# Side-chain swaps in a minibinder against a YppF-like protein

The target is a YppF-like protein from Anaerobacillus.

Target sequence: MIVKMLIEKYILDKNDKPVNVNQLLDYATLCYVNNQLTIWQYKSLVKELMLRGATKPEFYFEELTPELTLQ

Starting binder sequence: ERRRLIREFLSKLREAKRLLRRILERGGFEEENEEFETAEDIETELDALENFAYISARYDSEELLRRATEIVEDIIERLRRR

Co-folded model of the target and the binder:
């Protein structure tokens, strides 16, 4: 299971256990941008983490963020 | 500097989404297309970058913003070749 690999990587990188699934989701996103995960590994991780209760980040970039959330 | 990088990243991300929508409307991802990427592949990449945009303020890293922008620019280039 690819989530186990992400947890092991998180612990090696942060020297601490992840507190919740949202920390793992955030970490996976950062790893993808940093070329440490393929897009397919990222996709699999997101699916699994969402099943475990993760929610997509909602963050305040009032001047810029509304454009990202256009429906 | 970081604020400028965020604006540039978000601008490029919006452009990529517009290009993808346009290509999808004309059926540019059918099996008969020479491209080996699917619309799902590119949508997944854009979703990842949108998630990064939402968390980027928590991670004060100009290097990650530059990397994210490079990824979006690559997606734009790939879309424009279709």
């Amino acid at each position: 299971m690819i989530v186990k690999m992400l947890i092991e990587k998180y612990i090696l990188d942060k020297n601490d256990k992840p507190v919740n699934v949202n920390q793992l989701l955030d970490y996976a996103t950062l790893c993808y941008v940093n070329n440490q995960l393929t897009i397919w590994q990222y996709k699999s991780l997101v699916k699994e983490l969402m099943l475990r209760g993760a929610t997509k980040p909602e963050f305040y970039f009032e001047e810029l963020t509304p454009e990202l959330t256009l429906q | 500097e970081r604020r400028r990088l965020i604006r540039e990243f978000l601008s490029k991300l919006r452009e990529a989404k517009r290009l993808l929508r346009r290509i999808l409307e004309r059926g540019g991802f059918e099996e008969e297309n020479e491209e080996f990427e699917t619309a799902e592949d590119i949508e997944t990449e854009l979703d990842a970058l949108e998630n990064f945009a939402y968390i980027s303020a928590r991670y004060d890293s100009e290097e990650l913003l530059r990397r994210a922008t490079e990824i979006v620019e690559d997606i734009i280039e790939r879309l424009r070749r279709r």

All structures and binding outcomes here are computed predictions, not measurements.

Round 1. p.Asn51His + p.Tyr54Val is predicted to boost binding. In the binder's second helix, Asn51 hydrogen-bonds to target Tyr42 and touches Pro57. In a shifted pose, His51 instead hydrogen-bonds to target Asp26 and Thr29 and nestles among Leu25, Lys56 and Pro57, a mixed site that plausibly suits a polar ring. Val54 keeps the tyrosine's contact with target Pro57 and adds Phe59. The pair, whose effects cannot be separated, passes into the new parent, the best design so far.

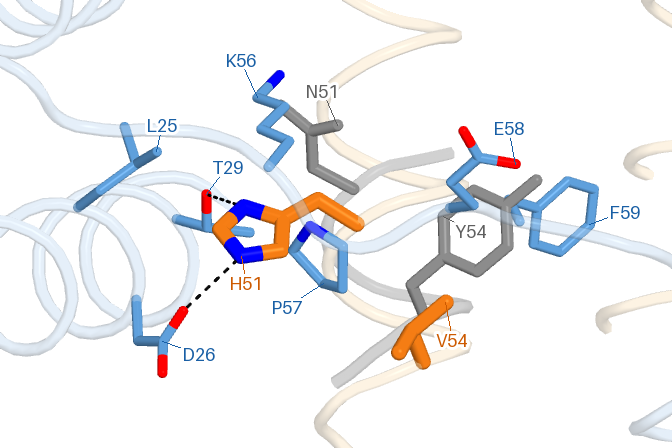
p.Asn51His + p.Tyr54Val with target Asp26, Thr29, Pro57 and Phe59 (old side chains gray, new ones orange, target residues blue). Throughout, dashed lines are the polar contacts of just the one model drawn; the text follows the consensus of the predictions, so the two can differ.

Round 2. With p.Glu40Arg + p.Ala53Glu + p.Arg58Phe, predicted affinity falls sharply. The second helix loses its salt bridges from Glu40 to target Lys43 and from Arg58 to target Asp26, and neither replacement finds a steady partner. The pose moves, and position 53 leaves target Phe59 to put an acid beside Asp26, a likely repulsion.

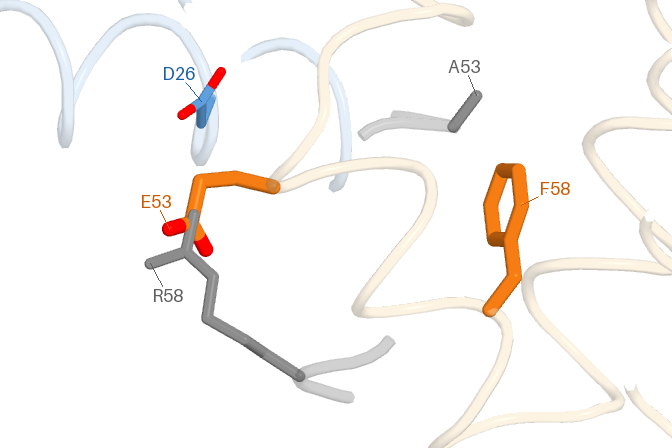
p.Ala53Glu + p.Arg58Phe with target Asp26, the old binder overlaid on the new pose.

Round 3. Predicted affinity rises with p.Ile6Tyr + p.Lys17Ser + p.Asp41Ser. Ser41, in the second helix, gives up a salt bridge to target Lys43 and rests against Trp40, where a small neutral group may fit better. In the first helix, Tyr6 grazes target Leu64 instead of Thr65, and Ser17 retains little of the lysine's contact with Phe61. These contacts do not clearly explain the gain. All three swaps are carried forward.

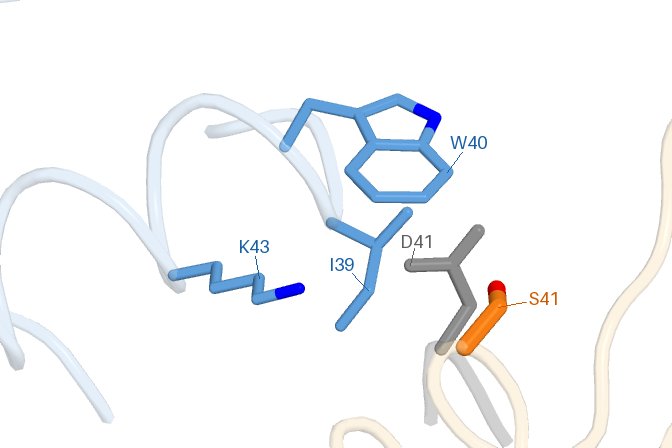
p.Asp41Ser with target Ile39, Trp40 and Lys43.

Round 4. The p.Arg2His + p.Ser41Asp + p.Ala53Leu variant is predicted to bind worse. Position 2 has no steady contact in either form, and the restored Asp41 only brushes target Ile39 and Trp40. Leu53 meets target Phe61 instead of Phe59, which binder Leu13 also loses, suggesting that extra bulk disturbs this aromatic patch.

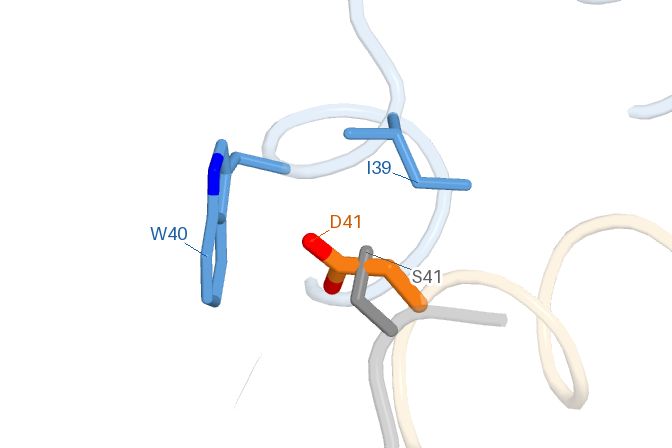
p.Ser41Asp with target Ile39 and Trp40.

Round 5. p.Glu45Met + p.Asp47Ser + p.Arg67Lys is predicted to diminish binding. Met45 lies against target Tyr32 and Val33 but cannot replace the glutamate's hydrogen bond to Tyr32, a possible cause of the shifted pose. Ser47 still hydrogen-bonds to target Lys56. In the third helix, Lys67 keeps a hydrogen bond to target Asn34 but loses arginine's backbone bond and packing there.

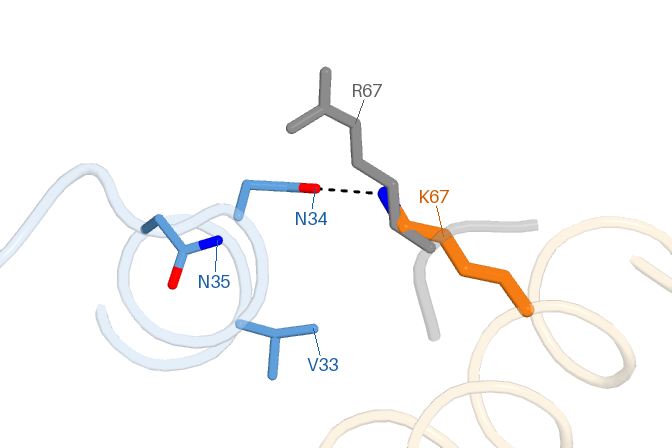
p.Arg67Lys with target Val33, Asn34 and Asn35.

Round 6. Predicted affinity drops with p.Tyr6Phe + p.Arg7Ser + p.Ala68Leu. Phe6 skims target Leu64 as tyrosine does, and Ser7 gains only a faint contact with target Leu68. The binder's new Leu68 presses more fully on target Val33, but its third-helix neighbors Leu64 and Arg67 stop packing against Asn34. The larger side chain may hold that helix away.

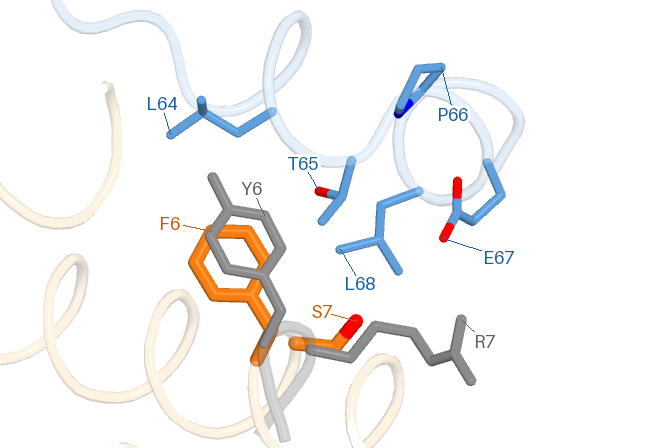
p.Tyr6Phe + p.Arg7Ser with target Leu64, Thr65 and Leu68.

Round 7. p.Ala48Leu + p.Glu50Trp + p.Asp60Val is predicted to bind far worse. Leu48 puts more bulk against target Tyr32 and Tyr42, the rings that Ala48 already meets. Trp50 leaves target Phe59 for Phe61, Leu64 and Thr65, while loop position 60 remains without a steady partner. The pose shifts and binder Leu13 and Arg14 lose aromatic contacts, consistent with crowding.

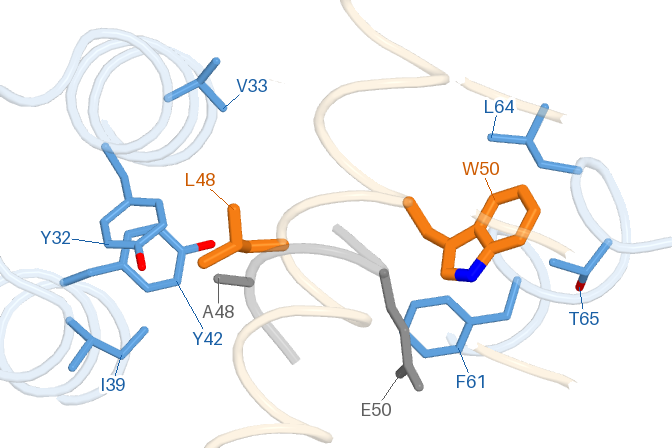
p.Ala48Leu + p.Glu50Trp with target Tyr32, Tyr42, Phe61, Leu64 and Thr65.

Round 8. For p.Arg7Met + p.Ser17Ala + p.Ala48Leu, predicted affinity falls. Met7 picks up target Thr65, and Ala17 loses serine's marginal contact with Phe61. Leu48 adds target Thr29, but packing of binder Glu40 on Lys43 and Ile71 on Val33 disappears. Together with round 7, this suggests limited room at position 48.

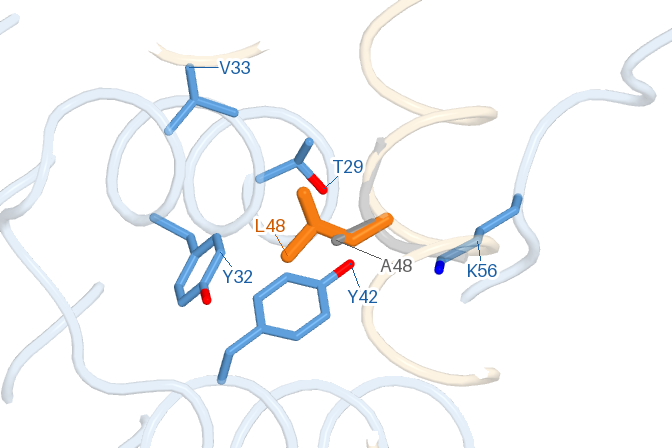
p.Ala48Leu with target Thr29, Tyr32 and Tyr42.

Round 9. p.Glu45Val + p.Phe52Glu is predicted to diminish binding greatly. Val45 touches target Tyr32 without the former hydrogen bond. Where Phe52 covers target Leu30 and Val33, Glu52 reaches only Leu30, and the pose shifts. Placing a charge on this nonpolar surface probably costs water contacts that the target cannot replace.

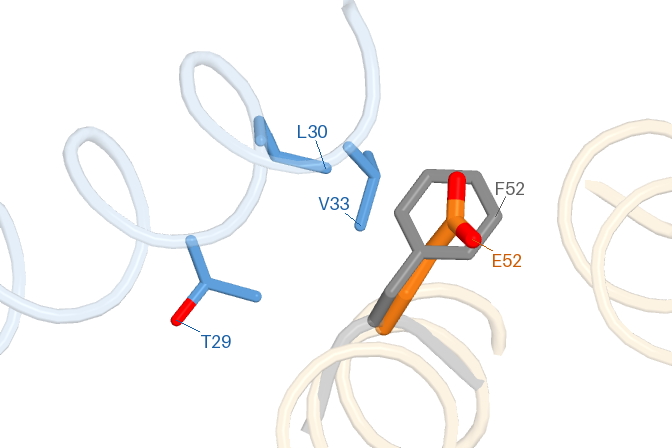
p.Phe52Glu with target Thr29, Leu30 and Val33.

Round 10. p.Glu8Ala + p.Thr44Gly leaves predicted affinity about the same. Position 8 has no steady contact either way. Thr44 sits on target Ile39 and Lys43, whereas Gly44 just grazes Ile39, and the salt bridge from binder Glu40 to Lys43 also goes. This part of the interface therefore appears tolerant. The parent is kept.

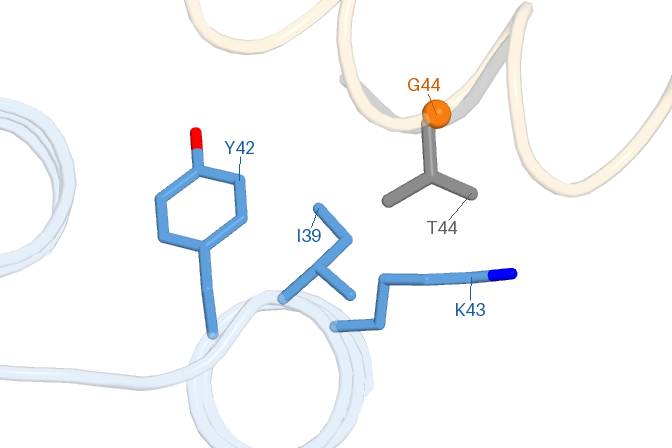
p.Thr44Gly with target Ile39, Tyr42 and Lys43.

Round 11. Predicted affinity falls steeply with p.Leu13Lys + p.Ile55Val + p.Arg67Asn. Lys13 loses leucine's hold on target Phe59 and Phe61. The shorter Val55 keeps target Asp26 but misses Thr29 and Leu30, and Asn67 makes none of arginine's contacts with Asn34. Each binder helix thus loses support in a shifted pose, so no single swap can be blamed.

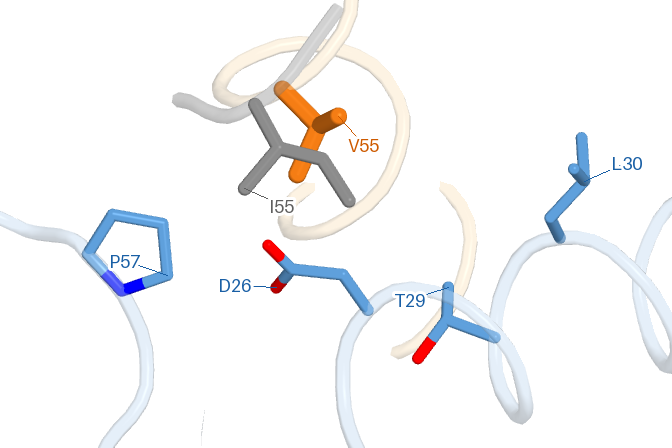
p.Ile55Val with target Asp26, Thr29 and Leu30.

Round 12. p.Glu50Leu + p.Phe52Gln + p.Ala57Thr is predicted to bind much worse. The complex cannot be modelled with confidence, so the new contacts are unknown. In the parent, Glu50 lies against target Phe59, Phe52 covers Leu30 and Val33, and Ala57 has no steady partner. As in round 9, replacing the Phe52 ring with a polar group is a plausible cause.

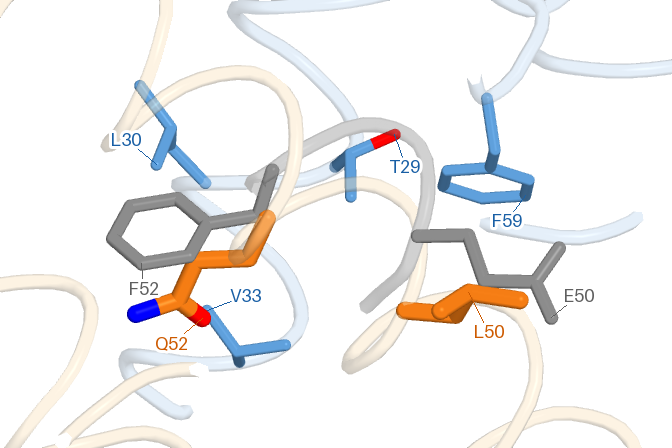
p.Phe52Gln + p.Glu50Leu with target Leu30, Val33 and Phe59.

Round 13. With p.Arg21Glu + p.Arg67Lys, predicted binding is essentially unchanged. The charge reversal at position 21 involves no steady target contact. Lys67 still touches and hydrogen-bonds to target Asn34, losing only the backbone bond, which suggests that the other swaps drive the decline in round 5. Neither swap is retained.

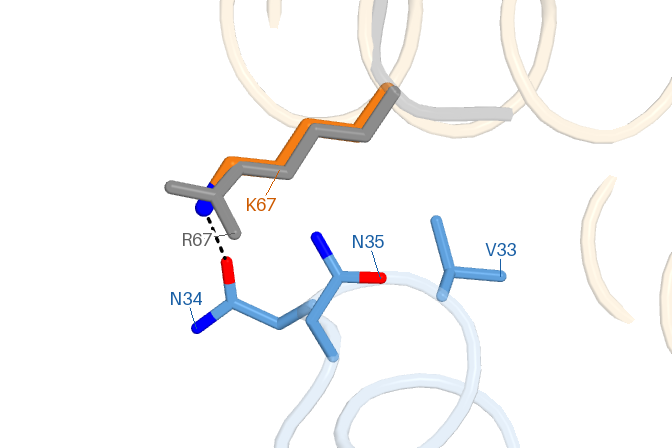
p.Arg67Lys with target Val33, Asn34 and Asn35.

Round 14. The p.Glu45Asp + p.Tyr59Ile variant has lower predicted affinity. Asp45 preserves the hydrogen bond to target Tyr32 but, being shorter, loses Ile39. In the binder loop, Ile59 touches target Leu30 as tyrosine does. Glutamate's length may therefore matter along with its acid group, although the loop swap could contribute.

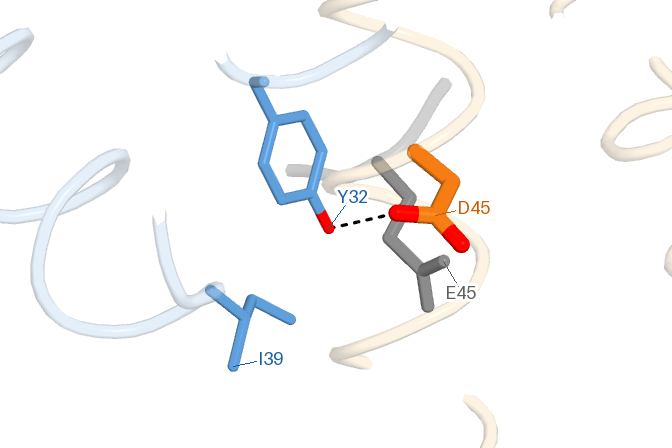
p.Glu45Asp with target Tyr32 and Ile39.

Round 15. p.Leu13Ile + p.Ala68Lys is predicted to diminish binding severely. Ile13 is as nonpolar as leucine yet loses target Phe59 and Phe61, hinting that side-chain shape matters here. Lys68, like alanine, only brushes target Val33, but brings bulk and charge beside it. The pose shifts, and binder Arg58 loses its salt bridge to target Asp26.

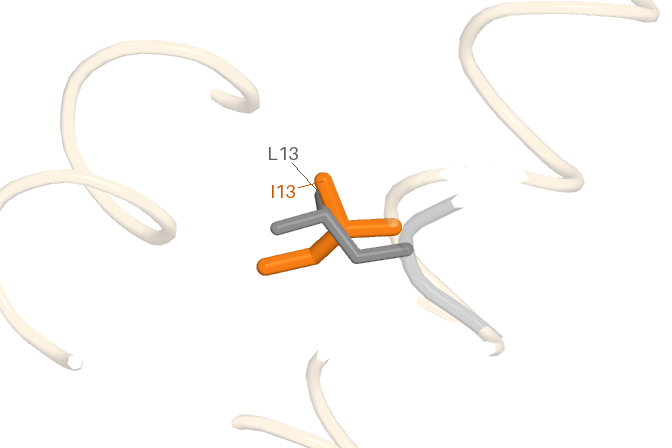
p.Leu13Ile, with the old binder overlaid on the new pose and no target residue near enough to draw.

Round 16. Predicted affinity is far lower with p.Phe36Tyr + p.Glu45Met. Loop position 36 has no steady contact with either ring, making Met45 the likelier cause. As in round 5, it trades the hydrogen bond to target Tyr32 for nonpolar contact with Tyr32 and Val33. The pose moves, separating binder Leu13 and Ala53 from target Phe59, and Ile55 from Leu30.

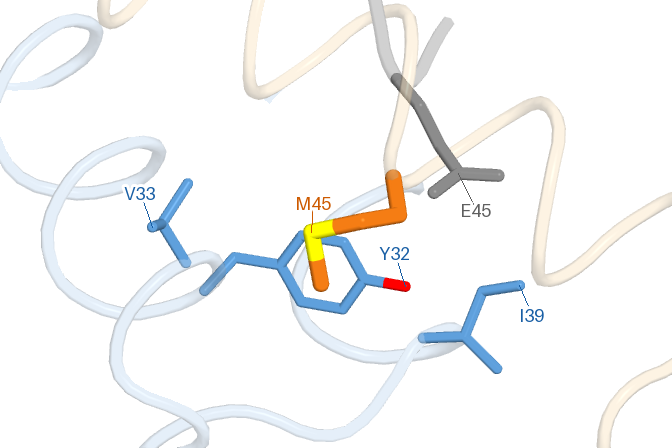
p.Glu45Met with target Tyr32, Val33 and Ile39.

Round 17. p.Arg3Thr + p.Ala53Met is predicted to bind worse. Thr3 loses only a glancing contact with target Gln71. Met53 gives up target Phe59 and scarcely reaches Phe61, while binder Leu13 and Arg14 lose Phe59 and Phe61, respectively. As with glutamate and leucine, a larger residue at 53 seems to disrupt the fit.

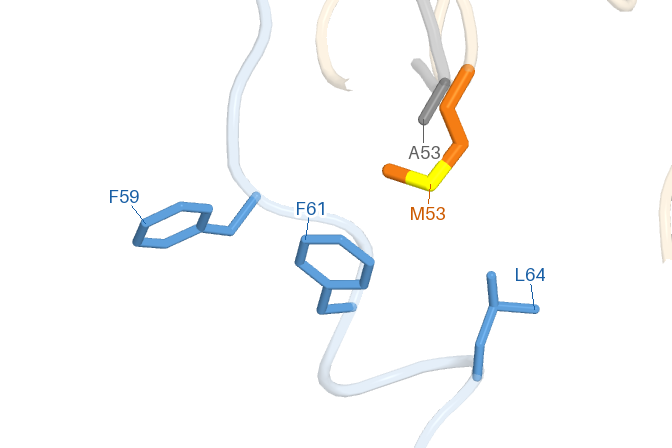
p.Ala53Met with target Phe59, Phe61 and Leu64.

Round 18. p.Arg3Glu + p.Arg14Lys has little effect on predicted affinity. Glu3 drops the faint contact with target Gln71, which suggests that Met53 is behind the previous round's loss. Lys14 lies against target Phe61 as arginine does, both offering a long, positively charged side chain. The parent stays.

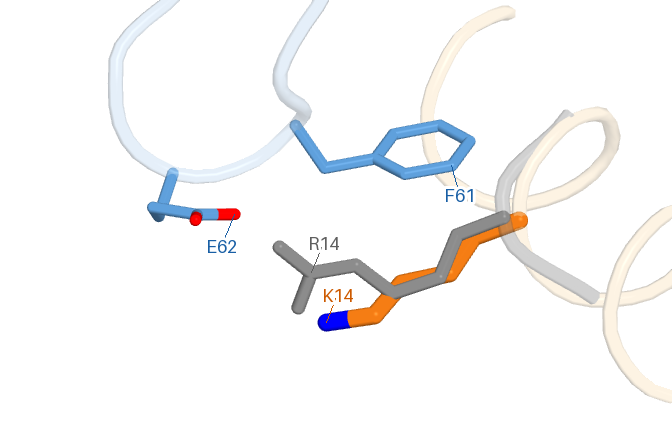
p.Arg14Lys with target Phe61 and Glu62.

The best design overall comes from round 3 and carries p.Ile6Tyr + p.Lys17Ser + p.Asp41Ser + p.Asn51His + p.Tyr54Val. It is predicted to bind far better than the starting binder, with a confidently modelled interface.

Final binder sequence: ERRRLYREFLSKLREASRLLRRILERGGFEEENEEFETAESIETELDALEHFAVISARYDSEELLRRATEIVEDIIERLRRR

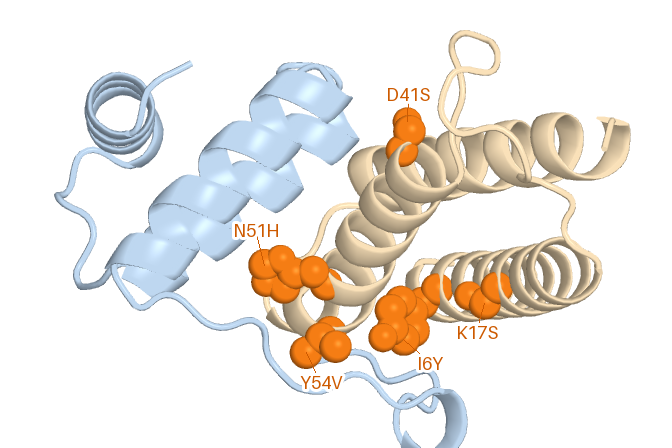
The final complex, with the target pale blue, the binder pale orange and side chains that differ from the start as orange spheres.

Although no swap is tested alone, the predictions favor an interface built on the binder's second helix. At its center, they favor His51 hydrogen-bonding to target Asp26 and Thr29, Val54 against Pro57 and Phe59, and the large nonpolar Phe52 and Ile55 over the Leu30 surface. Around these, binder Glu45 supplies a long acid for target Tyr32 and Ile39, Arg58 pairs with Asp26, and a small neutral Ser41 rests on Trp40.

From the flanking helices, the predictions favor leucine at 13 against target Phe59 and Phe61, and arginine or lysine at 14 and 67 to meet Phe61 and Asn34, respectively. Binder positions 3, 8, 21 and 44 appear tolerant. The changes to avoid are enlarging the alanines at 48, 53 and 68, placing a polar residue at 52, shortening or neutralizing Glu45, and replacing Leu13, even with isoleucine.